The site on this YopX protein domain-containing protein posed a problem of mixed chemistry. Its strands exposed aromatic and aliphatic side chains, with polar and acidic groups among them and in the adjoining loops, so a nanobody had to cover greasy surface while accommodating charge. All structures and binding outcomes here were computed, and none was measured in an assay.

Target sequence: MKQIRLGDFIEVTERLDQESFFGQLIDIAPCIWARGDFLRLVDDAGNEVQVNTVNIDMINGTVVGEIIRNAHGFMYCEEKI

Starting nanobody: QVQLVETGGGLVQPGGSLKLSCAASGSSGIFSAMGWYRQAPGKQRELVATMWKNGVTISEDSVKGRFTISRDNAKNTVYLQMNSLKPEDTAVYYCNAWDRSSGTDGYWGQGTQVTVSS

Numbering runs sequentially along each chain and follows no antibody scheme. In the starting model, the binder's Trp52 (CDR2) lay across target Phe9, Gln24, Val42 and the loop that followed. In CDR3, Trp98 covered target Phe9 and Phe22, and Arg100 formed a salt bridge with target Asp44. Framework Tyr37 hydrogen-bonded to target Gln24 and the Gly7 backbone. Every substitution was made in the binder and compared with the baseline, the best design up to that point.

The predicted effect of p.Ser32Tyr/p.Val56Leu/p.Gly103Ser was a large reduction in binding. These positions, one in each CDR, had only grazed target Asp44, Gly46 and Phe22, respectively. The variant had no reliable docked pose. All three side chains grew, so crowding was possible, but no single substitution could be blamed.

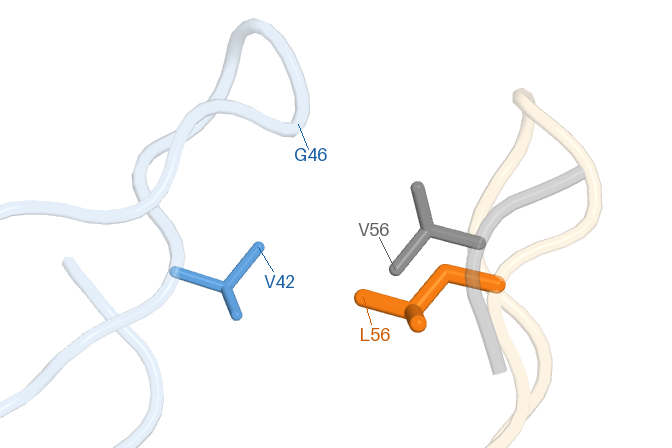
Binder p.Val56Leu beside target Val42 and Gly46, with the old side chain in gray, the new one in orange and target residues in blue. These views use one predicted model apiece and draw its polar contacts as dashes; the text goes by what most predictions agree on, which may be fewer bonds.

With p.Thr50Asp, the modelled interaction was severely undermined. The binder's Thr50, in CDR2, had both packed against target Gln24 and hydrogen-bonded to it. Aspartate left the complex without a dependable pose, perhaps because a charge was costly to bury where a small, neutral side chain had fitted.

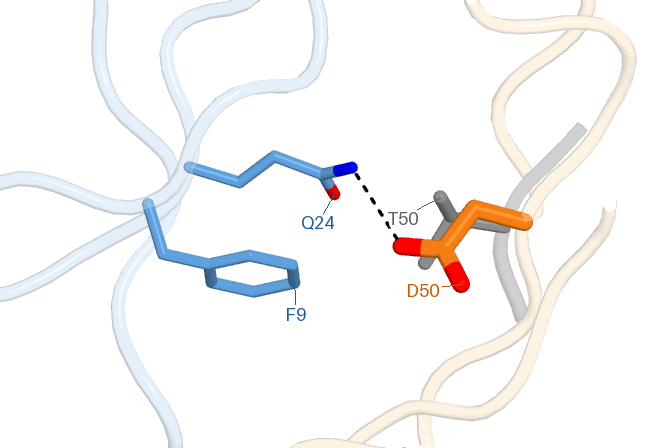
Binder p.Thr50Asp with target Phe9 and Gln24.

The p.Thr104Ser variant was predicted to bind more loosely than the baseline. Thr104, in the binder's CDR3, had rested on target Ile10 and Phe22, and the serine version could not be placed with confidence. Serine keeps the hydroxyl but lacks the methyl group, which suggested that this small piece of nonpolar surface mattered.

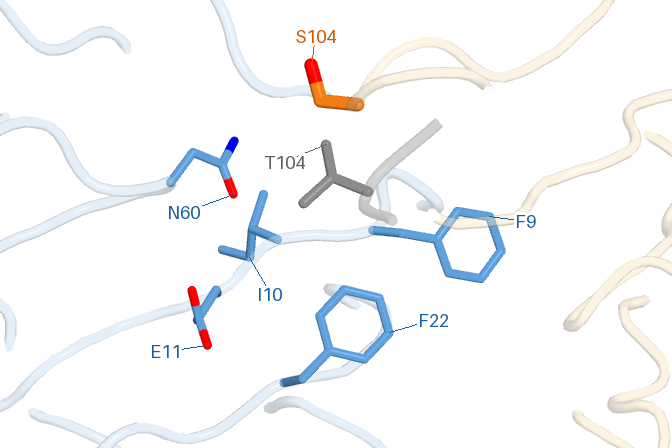
Binder p.Thr104Ser with target Phe9, Ile10, Glu11, Phe22 and Asn60.

For p.Trp52Ser/p.Asn54His/p.Trp98Ser, the computed effect was a steep drop in binding, and no convincing complex emerged. Both binder tryptophans had covered target Phe9 and its surroundings, whereas Asn54 had only brushed target Ala45 and Gly46. Removing two large rings was the likeliest cause, although the substitutions were not separated.

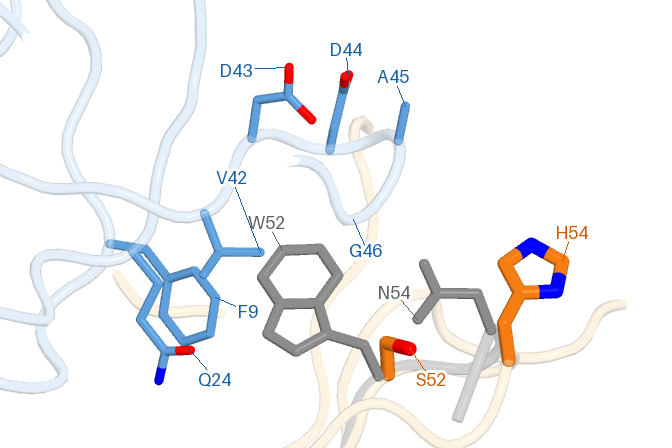
Binder p.Trp52Ser/p.Asn54His, overlaid on the earlier pose, with target Phe9, Gln24 and Val42 through Gly46.

The substitution p.Thr50Val badly weakened the predicted interaction and gave no trustworthy pose. Valine has nearly the shape of threonine but cannot make its hydrogen bond to target Gln24. Together with the aspartate result, this implied a need for both compact shape and a neutral hydroxyl.

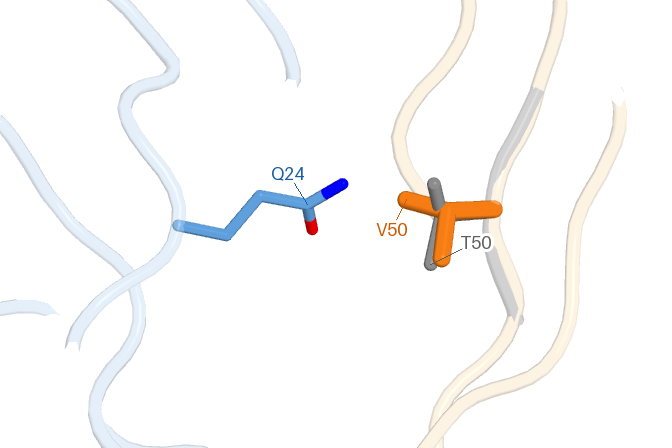
Binder p.Thr50Val, overlaid on the earlier pose, with target Gln24.

The p.Val56Lys variant was expected to bind more tightly than the baseline. Valine at this CDR2 position had hardly reached target Gly46, but lysine packed on target Val42 and Glu48 and formed a salt bridge with the latter. Its hydrocarbon stem and charged tip seemed well suited to a nonpolar patch beside an acid. The binder's Asn54 also gained a hydrogen bond to the target's Ala45 backbone, and Thr104 picked up target Phe9. This variant became the baseline.

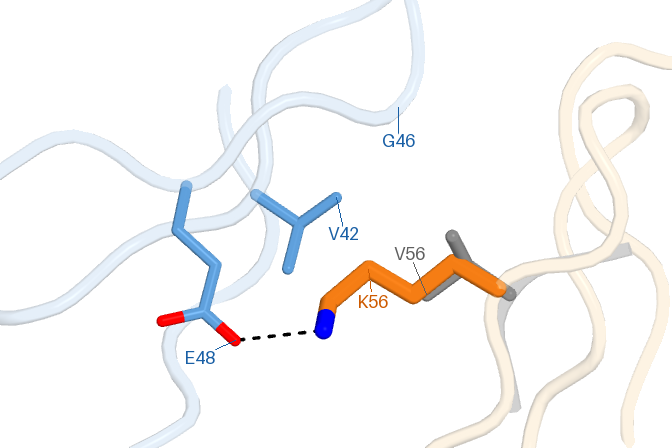
Binder p.Val56Lys with target Val42, Gly46 and Glu48.

The predicted effect of p.Ser32Thr/p.Asn54Asp/p.Arg100Phe was a major loss of binding, with no credible pose. The binder's Ser32 had been marginal, but Asn54 had hydrogen-bonded to the target backbone at Ala45 and Gly46, and Arg100 had lain on Phe22 while pairing with Asp44. Adding an acid and removing a base plausibly suited this acidic region poorly, though individual contributions remained unknown.

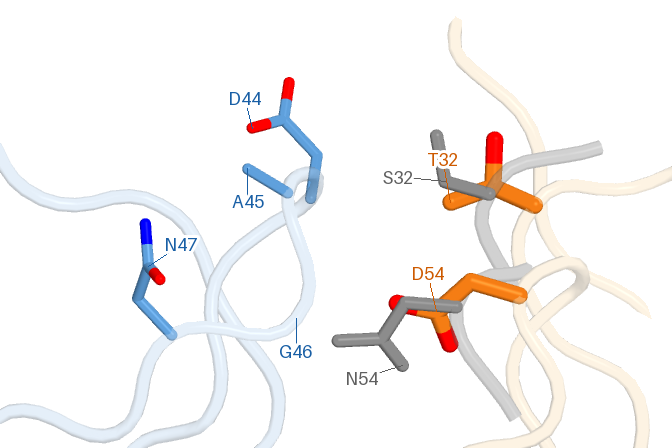
Binder p.Asn54Asp/p.Ser32Thr with target Asp44, Ala45, Gly46 and Asn47.

With p.Trp52Phe/p.Ile58Val/p.Gly103Gln, the modelled interaction was reinforced. The binder's Phe52 kept the packing on target Phe9, Gln24, Val42 and Gly46, but gave up tryptophan's hydrogen bond to Gln24 and its contacts with Asp43 and Asp44. Val58, also in CDR2, held target Ile26 but no longer Val42, while Gln103 scarcely met Phe22. Elsewhere, binder Ser32 settled against target Asp44, and Lys56 against Gly46. The smaller side chains may have let the loops seat better, but the contacts did not single out a cause. All three substitutions were carried forward.

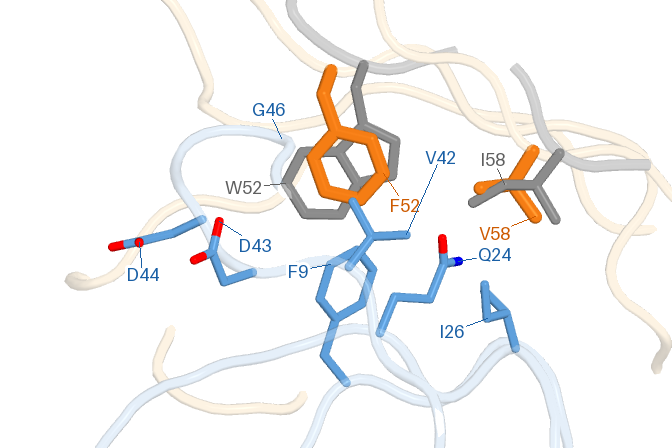
Binder p.Trp52Phe/p.Ile58Val with target Phe9, Gln24, Ile26, Val42, Asp43, Asp44 and Gly46.

The p.Gln103Tyr variant was predicted to be tighter than its baseline. Where glutamine had skimmed target Phe22, this CDR3 tyrosine packed on Glu11, Phe22 and Asn60, and hydrogen-bonded to Glu11 and the Asn60 backbone. A ring tipped with a hydroxyl apparently matched this partly aromatic, partly polar patch. The binder's Thr104 lost its own contact with Phe22, and the variant became the new baseline.

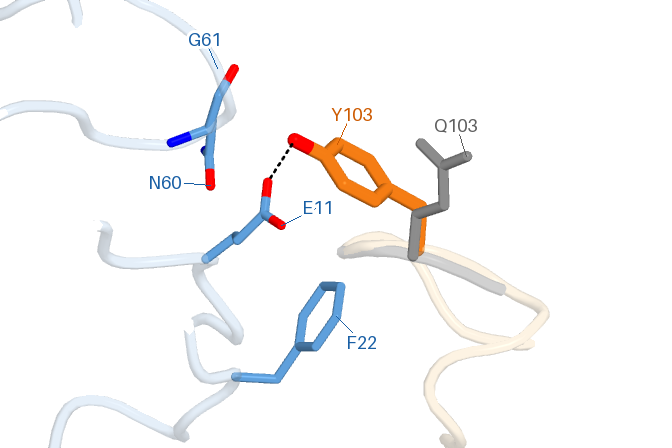
Binder p.Gln103Tyr with target Glu11, Phe22, Asn60 and Gly61.

Computed binding fell sharply with p.Ser32Thr/p.Ala33Val/p.Phe52Asp, and the pose became uncertain. In CDR1, Ser32 had packed on target Asp44 and Ala33 on Phe9, so branching at either position might have crowded the interface. Aspartate at binder position 52 also put a charge where a ring had covered Phe9 and Val42. Any of these could have contributed.

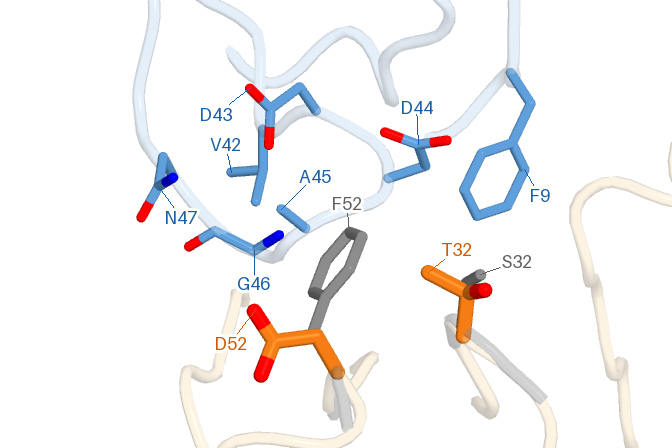
Binder p.Phe52Asp/p.Ser32Thr, overlaid on the earlier pose, with target Phe9 and Val42 through Asn47.

The substitution p.Lys56Asp strongly undermined the modelled interaction, leaving no reliable pose. The binder's lysine had stretched over target Val42 and Gly46 to pair with Glu48. Aspartate was shorter and carried the same charge as that partner, which supported the inference that reach and positive charge made lysine useful.

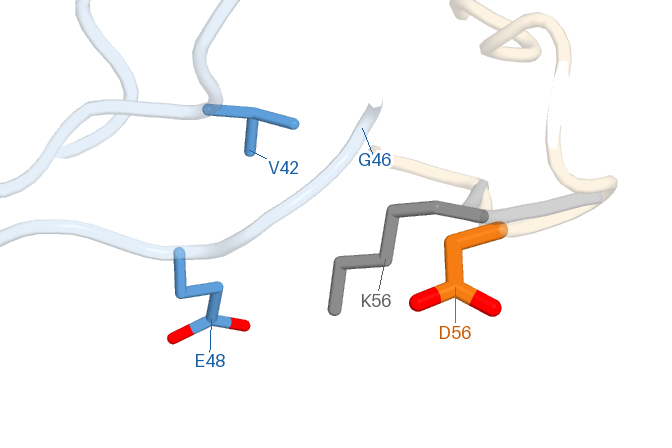
Binder p.Lys56Asp, overlaid on the earlier pose, with target Val42, Gly46 and Glu48.

The p.Val58Phe variant was expected to bind far more loosely than the baseline. The new ring still touched target Ile26, as valine had, and binder Ser32 and Gln44 gained hydrogen bonds to the target's Asp44 backbone and Arg5, respectively. However, binder Phe52 lost target Phe9, Lys56 lost its packing on Gly46, and Tyr103 lost its bond to the Asn60 backbone. The extra bulk seemed to have shifted the nanobody away from more valuable contacts.

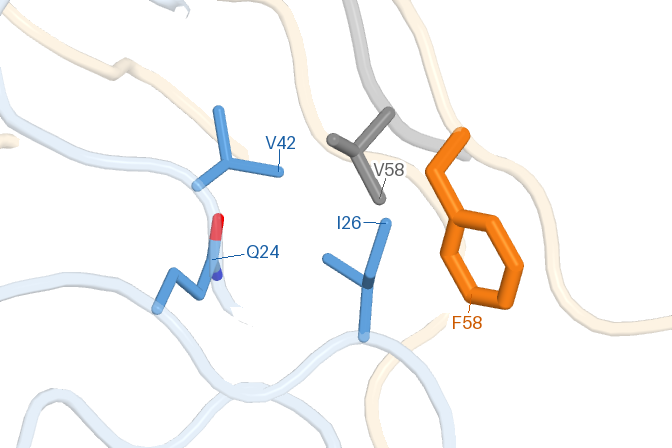
Binder p.Val58Phe with target Gln24, Ile26 and Val42.

The predicted effect of p.Thr50His was a large reduction in binding, again without a dependable pose. Histidine can form hydrogen bonds, but its ring probably could not reproduce threonine's close fit against target Gln24. Charged, nonpolar and larger polar replacements had now all fared poorly at this binder position.

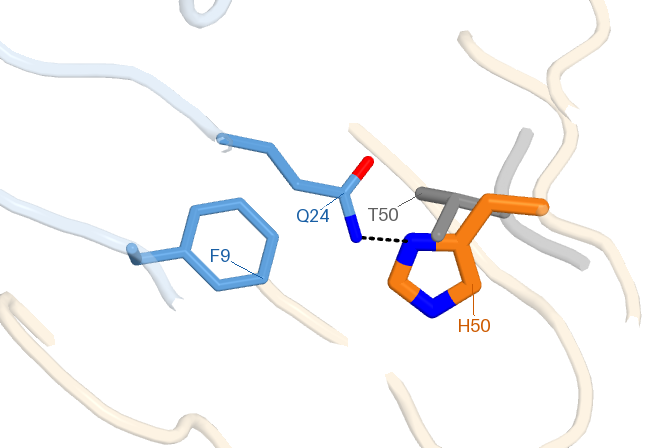
Binder p.Thr50His with target Phe9 and Gln24.

With p.Ser32Gly/p.Tyr103Val/p.Thr104Ser, the computed interaction was greatly weakened. The binder's Gly32 only grazed target Asp44, and neither CDR3 replacement kept a steady contact, abandoning tyrosine's hold around target Glu11 and threonine's on Phe9 and Ile10. Binder Phe52 lost target Phe9 while gaining Asp43, and the Arg100 backbone bonded to Asp44. The loss agreed with earlier single substitutions at 103 and 104, but could not be apportioned.

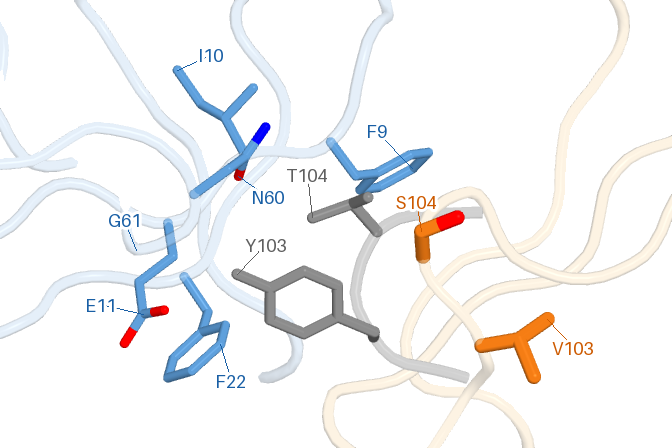
Binder p.Tyr103Val/p.Thr104Ser with target Phe9, Ile10, Glu11, Phe22, Asn60 and Gly61.

The p.Phe52Gln variant was predicted to be much looser than the baseline and could not be docked convincingly. A flexible amide presumably made a poor substitute for a flat ring against target Phe9, Gln24, Val42 and Gly46. Because this substitution stood alone, it gave the clearest evidence that binder position 52 favored an aromatic side chain.

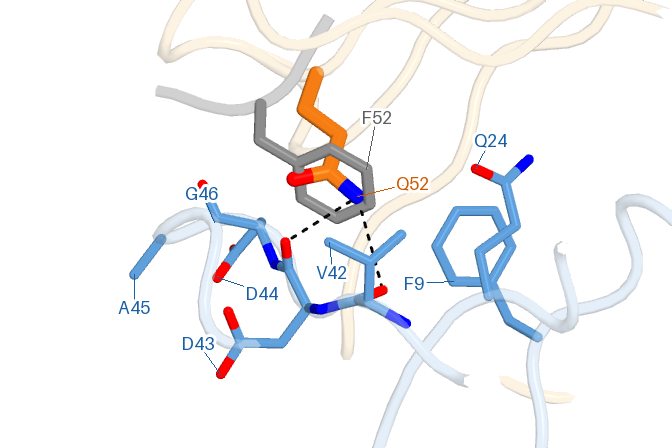
Binder p.Phe52Gln with target Phe9, Gln24 and Val42 through Gly46.

On its own, p.Asn54Asp caused a large drop in predicted binding. The binder's asparagine had hydrogen-bonded to the target backbone at Ala45 and Gly46, whereas aspartate made only glancing contact. A new bond from binder Gln44 to target Arg5 did not compensate. Aspartate lacks the amide's hydrogen-bond donor, and the nearby target acids may also have repelled it.

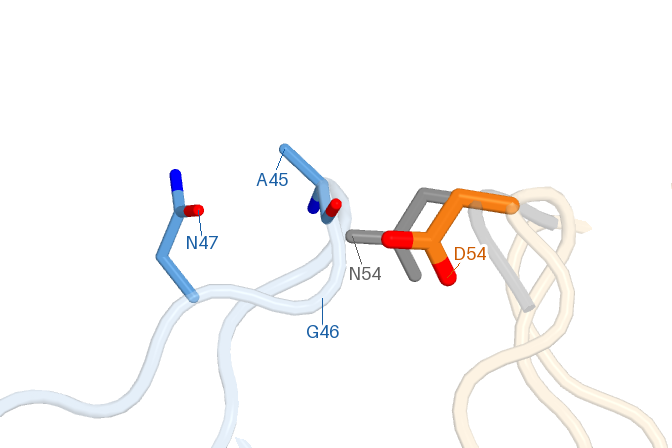
Binder p.Asn54Asp with target Ala45, Gly46 and Asn47.

The best design overall was therefore p.Trp52Phe/p.Val56Lys/p.Ile58Val/p.Gly103Tyr. It had a confidently modelled interface and was predicted to bind far better than the starting nanobody.

Final sequence: QVQLVETGGGLVQPGGSLKLSCAASGSSGIFSAMGWYRQAPGKQRELVATMFKNGKTVSEDSVKGRFTISRDNAKNTVYLQMNSLKPEDTAVYYCNAWDRSSYTDGYWGQGTQVTVSS

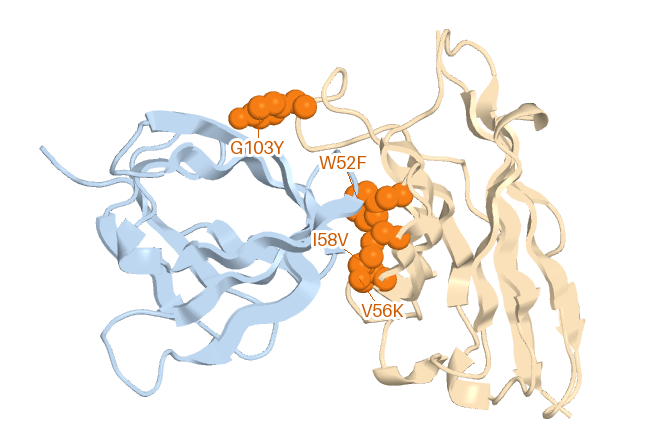
The final complex, with the target in pale blue, the binder in pale orange and side chains that differ from the start as orange spheres.

For this target, the predictions favored an aromatic ring at binder position 52 over target Phe9 and Val42, and a small, neutral hydroxyl, Thr50, against target Gln24. Around that center, they favored an amide at 54 for the target's loop backbone, a long cation at 56 for Glu48, and a compact aliphatic at 58 for Ile26. In CDR3, they favored tyrosine at 103 for target Glu11, Phe22 and Asn60, and threonine at 104 for Phe9 and Ile10. Binder Trp98, Arg100 and small residues at 32 and 33 stayed in the interface but were only changed in combination, while framework Tyr37, Gln44 and Leu47 made contact but went untested. The changes to avoid, by these predictions, were acids at 50, 54 or 56, other departures from Thr50, bulk at 58, and loss of the ring at 52 or the methyl group at 104.